Minibinder design against a bacterial carboxylate–amine ligase

Target ligase (possibly a single domain): MEDVVWYRKPLLSDPVAILAFEGWSDAGNTASGCIENICGTYEVEPFAELNSEGFYNYQMRRPVVEVKAIGERNFHWPQTSFYSIEDYKLKREIIMVFGEEPSMKWKKYSQNISDVLIELGVKKAVTLGAFFGQVAHTLPVPIFGVSDDPTFNSRFNVLPTNYSGPTGITSVVGHDLRSNGVETSGLWAAVPHYLSSGAYPKGIGALLNKTSEILKVDIDDSGIQSEGQQFETKISKAMENSQDLAEYVSKLEEAEVSIEDSFSEDNLVEEIEDFLNSEGREF

Starting minibinder: SRQPILVNLLFRLFQIMDKNDSGNAEKMARVYREASEQLSDEGIEEIKRILRAVYGEKFDRFMEFLRRQ

Predicted starting complex, target first:
Amino acid sequence: MEDVVWYRKPLLSDPVAILAFEGWSDAGNTASGCIENICGTYEVEPFAELNSEGFYNYQMRRPVVEVKAIGERNFHWPQTSFYSIEDYKLKREIIMVFGEEPSMKWKKYSQNISDVLIELGVKKAVTLGAFFGQVAHTLPVPIFGVSDDPTFNSRFNVLPTNYSGPTGITSVVGHDLRSNGVETSGLWAAVPHYLSSGAYPKGIGALLNKTSEILKVDIDDSGIQSEGQQFETKISKAMENSQDLAEYVSKLEEAEVSIEDSFSEDNLVEEIEDFLNSEGREF
Amino acid sequence: SRQPILVNLLFRLFQIMDKNDSGNAEKMARVYREASEQLSDEGIEEIKRILRAVYGEKFDRFMEFLRRQ
Repeated sequence: MEDVVWYRKPLLSDPVAILAFEGWSDAGNTASGCIENICGTYEVEPFAELNSEGFYNYQMRRPVVEVKAIGERNFHWPQTSFYSIEDYKLKREIIMVFGEEPSMKWKKYSQNISDVLIELGVKKAVTLGAFFGQVAHTLPVPIFGVSDDPTFNSRFNVLPTNYSGPTGITSVVGHDLRSNGVETSGLWAAVPHYLSSGAYPKGIGALLNKTSEILKVDIDDSGIQSEGQQFETKISKAMENSQDLAEYVSKLEEAEVSIEDSFSEDNLVEEIEDFLNSEGREF
Repeated sequence: SRQPILVNLLFRLFQIMDKNDSGNAEKMARVYREASEQLSDEGIEEIKRILRAVYGEKFDRFMEFLRRQ
């Protein structure tokens, strides 16, 4: 834990953890949106962070300067932070880990996170992720599960995955936690590719609902459910006014029938979009 | 077919219209002009039809702002 900066050490009796990371694992800000929803609903208290030096290439993950008034410059660095939530309505104490995917030293980064959670007595955790797939907003959100428990997927009604290939920090952290004896489940939401520029409330709600079930906590998702309903109403009206939109969504509804092919078809969708964009305007 | 381009631009405009206040009108205008450069006249009329159906008077006020620029 050499890279952990403690502000305080919370006294927790039986905490569970929720982890999410911006970057490769965060399609449509769906996983980070779960953290933002919790922070907007409950009082969260930061208690530690990872020292960012050596984990980030600042030319690729630029810090942001904010100027609110003359003489008030604030630098916002890429970081990873630890939060505690203690609210009697949740049934359990929650630790949240939220950060930007590091540029380097992923093994050390993950070990520091595991050490903090183990030090605080975390026995059970959920990692959150999302990816763009050939799915439509009109159907239930596909959630894929990663666990060492062979009964996990059937118990929680989540989909199996056999993904092999390049991976992100979320999977690396999840693996390190499991290797250190923390019962850790990975959840991955499939997000419609056409929502790449914005939040997907239905995906956020699906991840939060499944997290609540796995961790046996009562995370309030009423705000996200309301946003999801408003989204559905807006798109239904749009589909009534555009046959092109309706046909596009209908094609995706047929493609979702083959959920196991979602990962293998991501390149095809991107190639189609790249081809179409190159025929329009090149700058 | 230009369906993926139209859908992508439509959802970008939705995001901005949902958050648009008087301070964001110029950002909306810029994104709308980008859309008009990537779509045919028929595609632009489709976008207008959708935005008018979803946003009603709010879209009409945006179109008035755009004309004054």

The site centres on a helical stretch of the target, roughly K234 to K251, and a nearby loop, Y194 to G198. The binder's first helix lays V7, F11 and F14 against largely hydrophobic surface, flanked by polar contacts from Q3 and D18. Its third helix meets target residues K234 to D244. Throughout, positions up to 69 belong to the binder and higher numbers to the target.

Every complex described here is a computed model, and every binding outcome is a prediction drawn from those models, not a measurement. Each mutant is made from, and compared with, the incumbent, the best design up to that point.

Mutant 1. F14M leaves the modelled interaction about as strong as before. Methionine covers the same target residues as phenylalanine, K234, I235 and A238, which suggests that a flexible hydrophobic chain serves as well as a ring. The binder shifts, gaining a hydrogen bond from Q15 to the backbone of target L195 while I50 loses touch with N241. The starting design remains the incumbent.

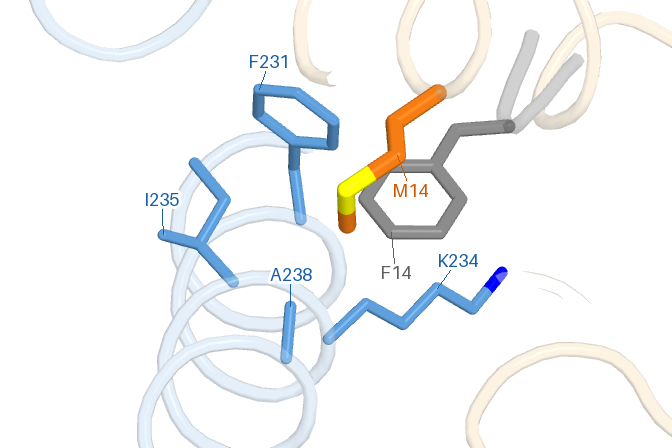
F14M, with the old side chain in gray, the new one in orange, and target residues F231, K234, I235 and A238 in blue. Dashes in these pictures mark polar contacts in a single prediction; a bond that most other predictions lack is treated as absent in the text.

Mutant 2. With F11Q, E37Y and E46F, the modelled interaction gets weaker. No reliable pose emerges, so only the old contacts offer clues. F11 sits among target Y194, L195, F231 and I235, a greasy patch likely to suit a polar amide poorly. Phenylalanine cannot keep E46's hydrogen bond to S242, and E37 has no regular partner. Blame cannot be divided, and all three swaps are dropped.

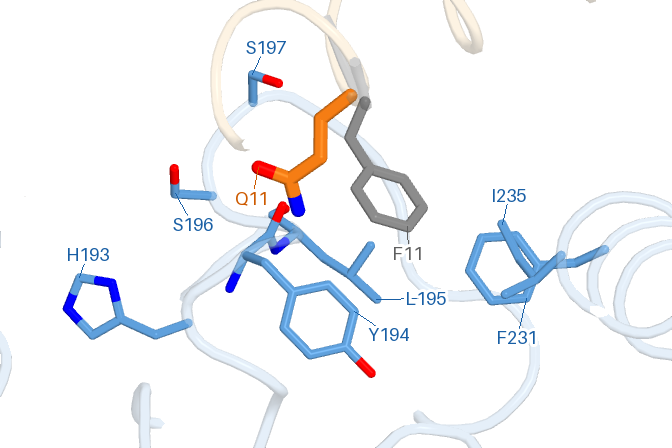
F11Q overlaid on the incumbent's pose, near target Y194, L195, F231 and I235.

Mutant 3. R49L weakens the modelled interaction. In the incumbent, this third-helix arginine donates a hydrogen bond to the backbone of target N241. Leucine is shorter and has no side-chain donor, which may be why the mutant cannot be placed with confidence. R49 stays.

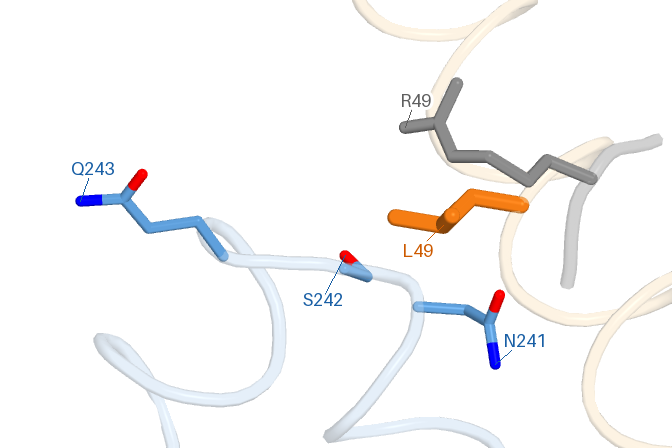
R49L overlaid on the incumbent's pose, beside target N241, S242 and Q243.

Mutant 4. V7W makes the modelled interaction stronger. Valine touches target Y194, L245 and Y248, whereas tryptophan reaches Y194, L195, I235, A238, M239, L245 and V249. The large ring probably helps by burying more hydrophobic surface. The pose adjusts, and neighbouring F11 gives up Y194 and I235, as though the two rings share one patch. This mutant becomes the incumbent.

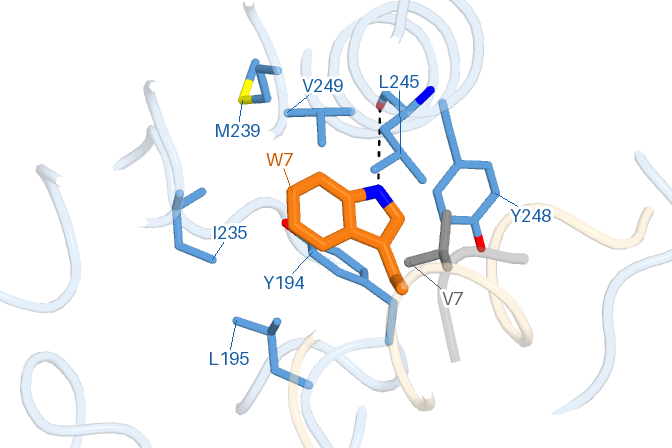
V7W among target Y194, L195, I235, M239, L245, Y248 and V249.

Mutant 5. The swap is Q3N, and the modelled interaction gets weaker. Glutamine, near the start of the first helix, rests on target D244 and Y248, while asparagine finds no lasting contact. The amide is the same but the chain is one carbon shorter, so reach seems to matter. The binder also moves, and W7 loses M239. Q3 is kept.

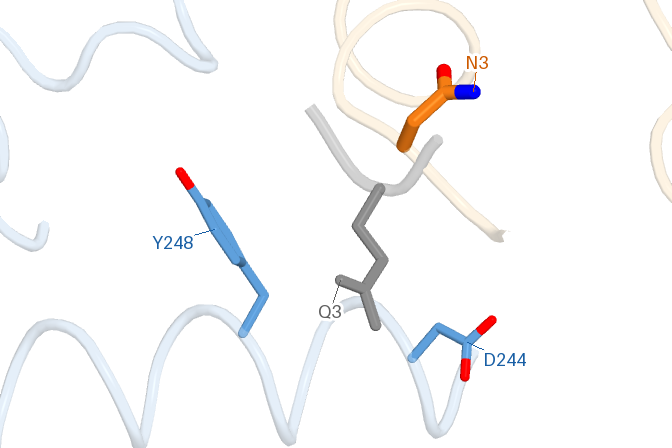
Q3N beside target D244 and Y248.

Mutant 6. Together, F14M and I50A strengthen the modelled interaction. Position 14, by now touching only target K234, adds I235 as methionine. Alanine at 50 keeps A238 but lets go of N241, and binder N8 gains a hydrogen bond to the Y194 backbone. A smaller residue at 50 may let the helices settle better. However, I50A is untested alone, and F14M's neutral result comes from a different background. Both swaps carry forward.

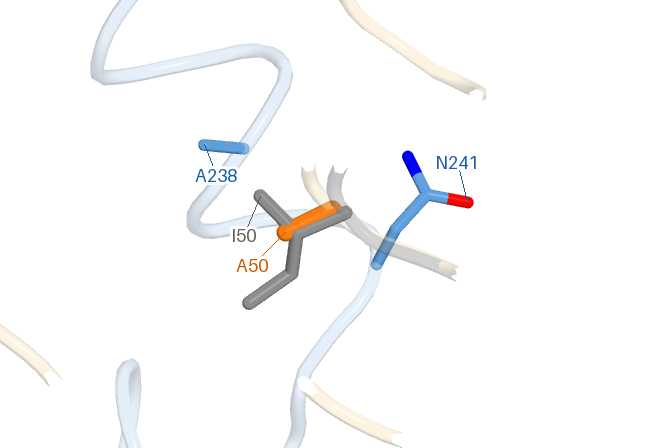
I50A near target A238 and N241, with the previous binder overlaid on the new pose.

Mutant 7. W7V with F11M yields a stronger modelled interaction. Restoring valine surrenders tryptophan's broad contacts and its hydrogen bond to the backbone of target L245, leaving packing against L245 and Y248. Methionine at 11 keeps L195 and I235 and exchanges G198 and F231 for Y194 and L245. As the pose shifts, binder L10 reaches L245 and M14 reaches A238. Positions 7 and 11 appear to be coupled: tryptophan helps beside F11, yet valine with a flexible methionine does better still. The pair enters the incumbent.

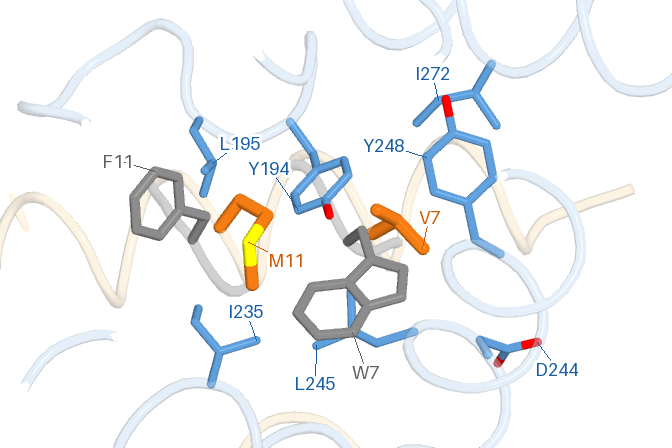
W7V and F11M with target Y194, L195, I235, L245 and Y248.

Mutant 8. Under P4K, D18N and A50S, the modelled interaction gets much weaker. The model gives no dependable pose. Neutral asparagine cannot preserve D18's salt bridge with target K234, and serine puts a hydroxyl where A50 fits against A238 and N241. P4 has no consistent contact, though it may shape the start of the helix. Any of these could contribute, and none is retained.

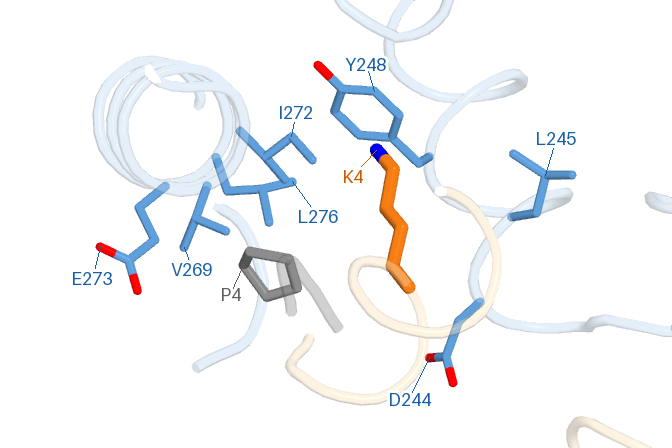
P4K overlaid on the incumbent's pose, near target D244, Y248, I272 and E273.

Mutant 9. L6H and V54F sharply weaken the modelled interaction. In the incumbent, L6 leans on target D244, and V54 nestles against K234, K237 and A238. A phenyl ring may be too bulky for that spot, and histidine makes position 6 more polar. With the binder's placement uncertain, both explanations are tentative. The incumbent stands.

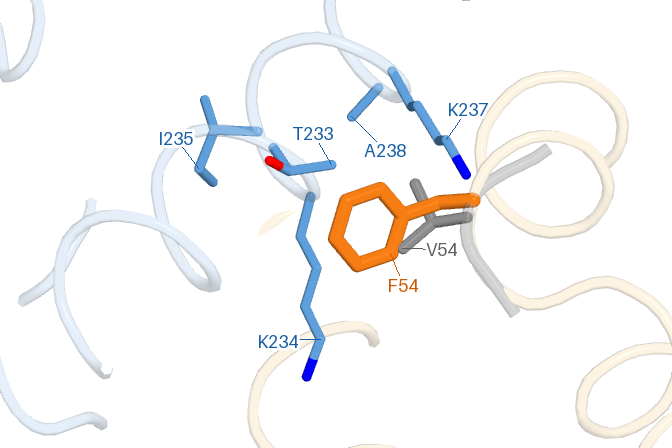
V54F overlaid on the incumbent's pose, by target K234, K237 and A238.

Mutant 10. A much weaker modelled interaction follows P4E, D18V and A25F. Again no trustworthy pose forms. Valine removes the charge that pairs with target K234, while P4 and second-helix A25 have no steady contacts to lose. The parallel with mutant 8 points to the salt bridge, but both mutants also replace P4, so its role is not isolated. These swaps are discarded.

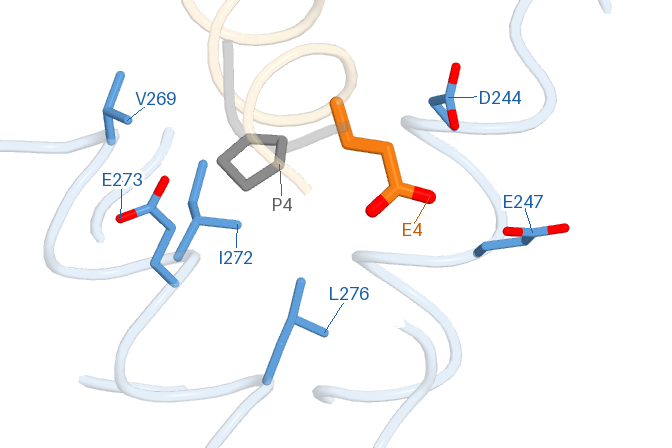
P4E overlaid on the incumbent's pose, near target D244, E247, I272 and E273.

Mutant 11. With L9A, N20D and E37R, the modelled interaction gets stronger. None of the original residues holds a stable target contact. Now A9 grazes target L276, R37 just brushes E279, and D20, in a loop, stays clear. Reversing the charge at 37 could suit this acidic part of the target, and the shifted pose brings binder R12 into a hydrogen bond with S197. No single swap can take the credit, and all three carry forward.

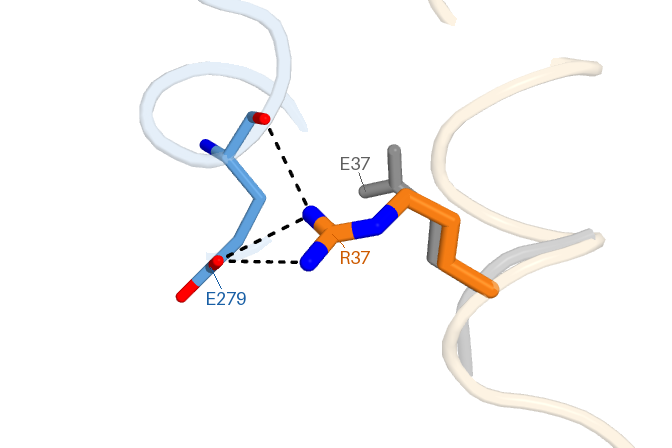
E37R near target E279, with the previous binder overlaid on the new pose.

Mutant 12. The modelled interaction grows stronger with Q15A, S22P and R61E. Glutamine at 15 hydrogen-bonds along the target backbone from L195 to G198, whereas alanine merely rests on S197. Loop position 22 and fourth-helix position 61 lack steady target contact before and after, and M11 loses I235. The contacts do not explain the gain. This mutant takes over as incumbent.

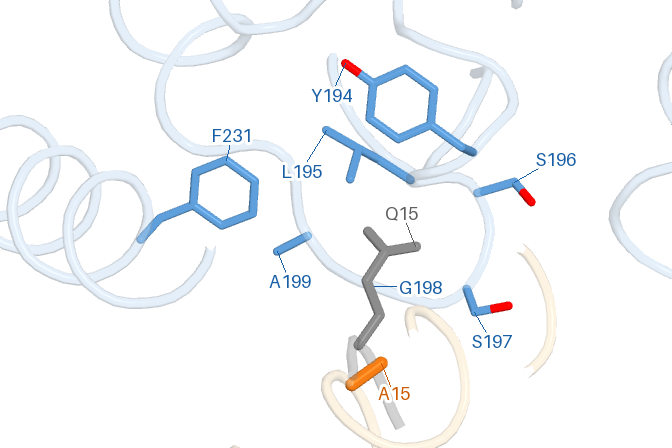
Q15A beside the target loop from Y194 to A199, and F231.

Mutant 13. E34R makes the modelled interaction far weaker. This second-helix glutamate has no persistent target partner, and the mutant has no convincing pose, so contacts give no explanation. Reversing the charge might disturb the binder's own fold. E34 remains.

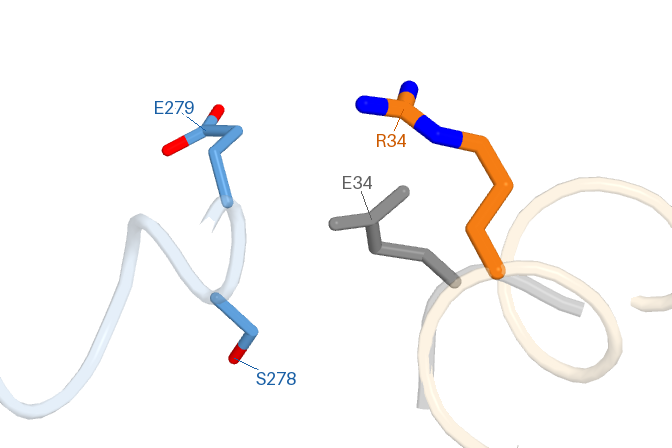
E34R overlaid on the incumbent's pose, with target S278 and E279.

Mutant 14. Combining Q3M, V7I and R49L leaves the modelled interaction much weaker. Methionine packs against target D244, L245 and Y248 but forfeits Q3's hydrogen bonds to D244, E247 and K251. Isoleucine adds Y194 and M239 to valine's contacts, while leucine at 49 loses N241. The pose moves, pulling binder L10 and M11 off L245. The losses at 3 and 49 echo mutants 5 and 3 and plausibly outweigh the extra packing, though V7I cannot be judged separately. The incumbent is unchanged.

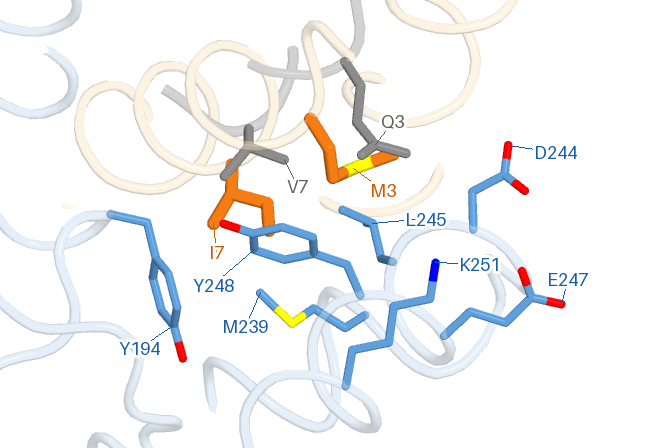
Q3M and V7I with target Y194, M239, D244, L245, E247, Y248 and K251.

The best design overall is mutant 12, carrying L9A, F11M, F14M, Q15A, N20D, S22P, E37R, I50A and R61E. Its interface is modelled with confidence, and its predicted interaction is far stronger than the starting design's.

Final minibinder: SRQPILVNALMRLMAIMDKDDPGNAEKMARVYREASRQLSDEGIEEIKRALRAVYGEKFDEFMEFLRRQ

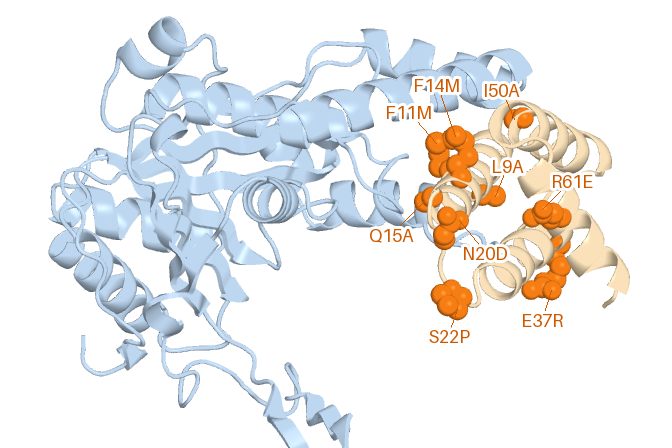
The final complex, with the target in pale blue, the binder in pale orange, and side chains that differ from the start as orange spheres.

Against this target, the predictions favor a hydrophobic first-helix face with polar anchors at its ends. Binder V7, L10 and M11 cover target Y194, L245 and Y248, while M14 covers K234 and A238. Positions 7 and 11 are best chosen together, with valine and methionine the preferred pair among those tried. For anchors, the models favor glutamine at 3, reaching D244, E247 and K251, and probably an acid at 18 facing K234. On the third helix, they favor arginine at 49 against N241, compact A50 and V54 over A238, and retaining E46 by S242.

The single swaps to avoid, by prediction, are Q3N, R49L and E34R. A polar residue at 11, a ring at 54, and losing P4 or the charge at 18 are also suspect, though only from combined swaps. More contacts do not reliably mean stronger predicted binding here, so the packing is best judged as a whole.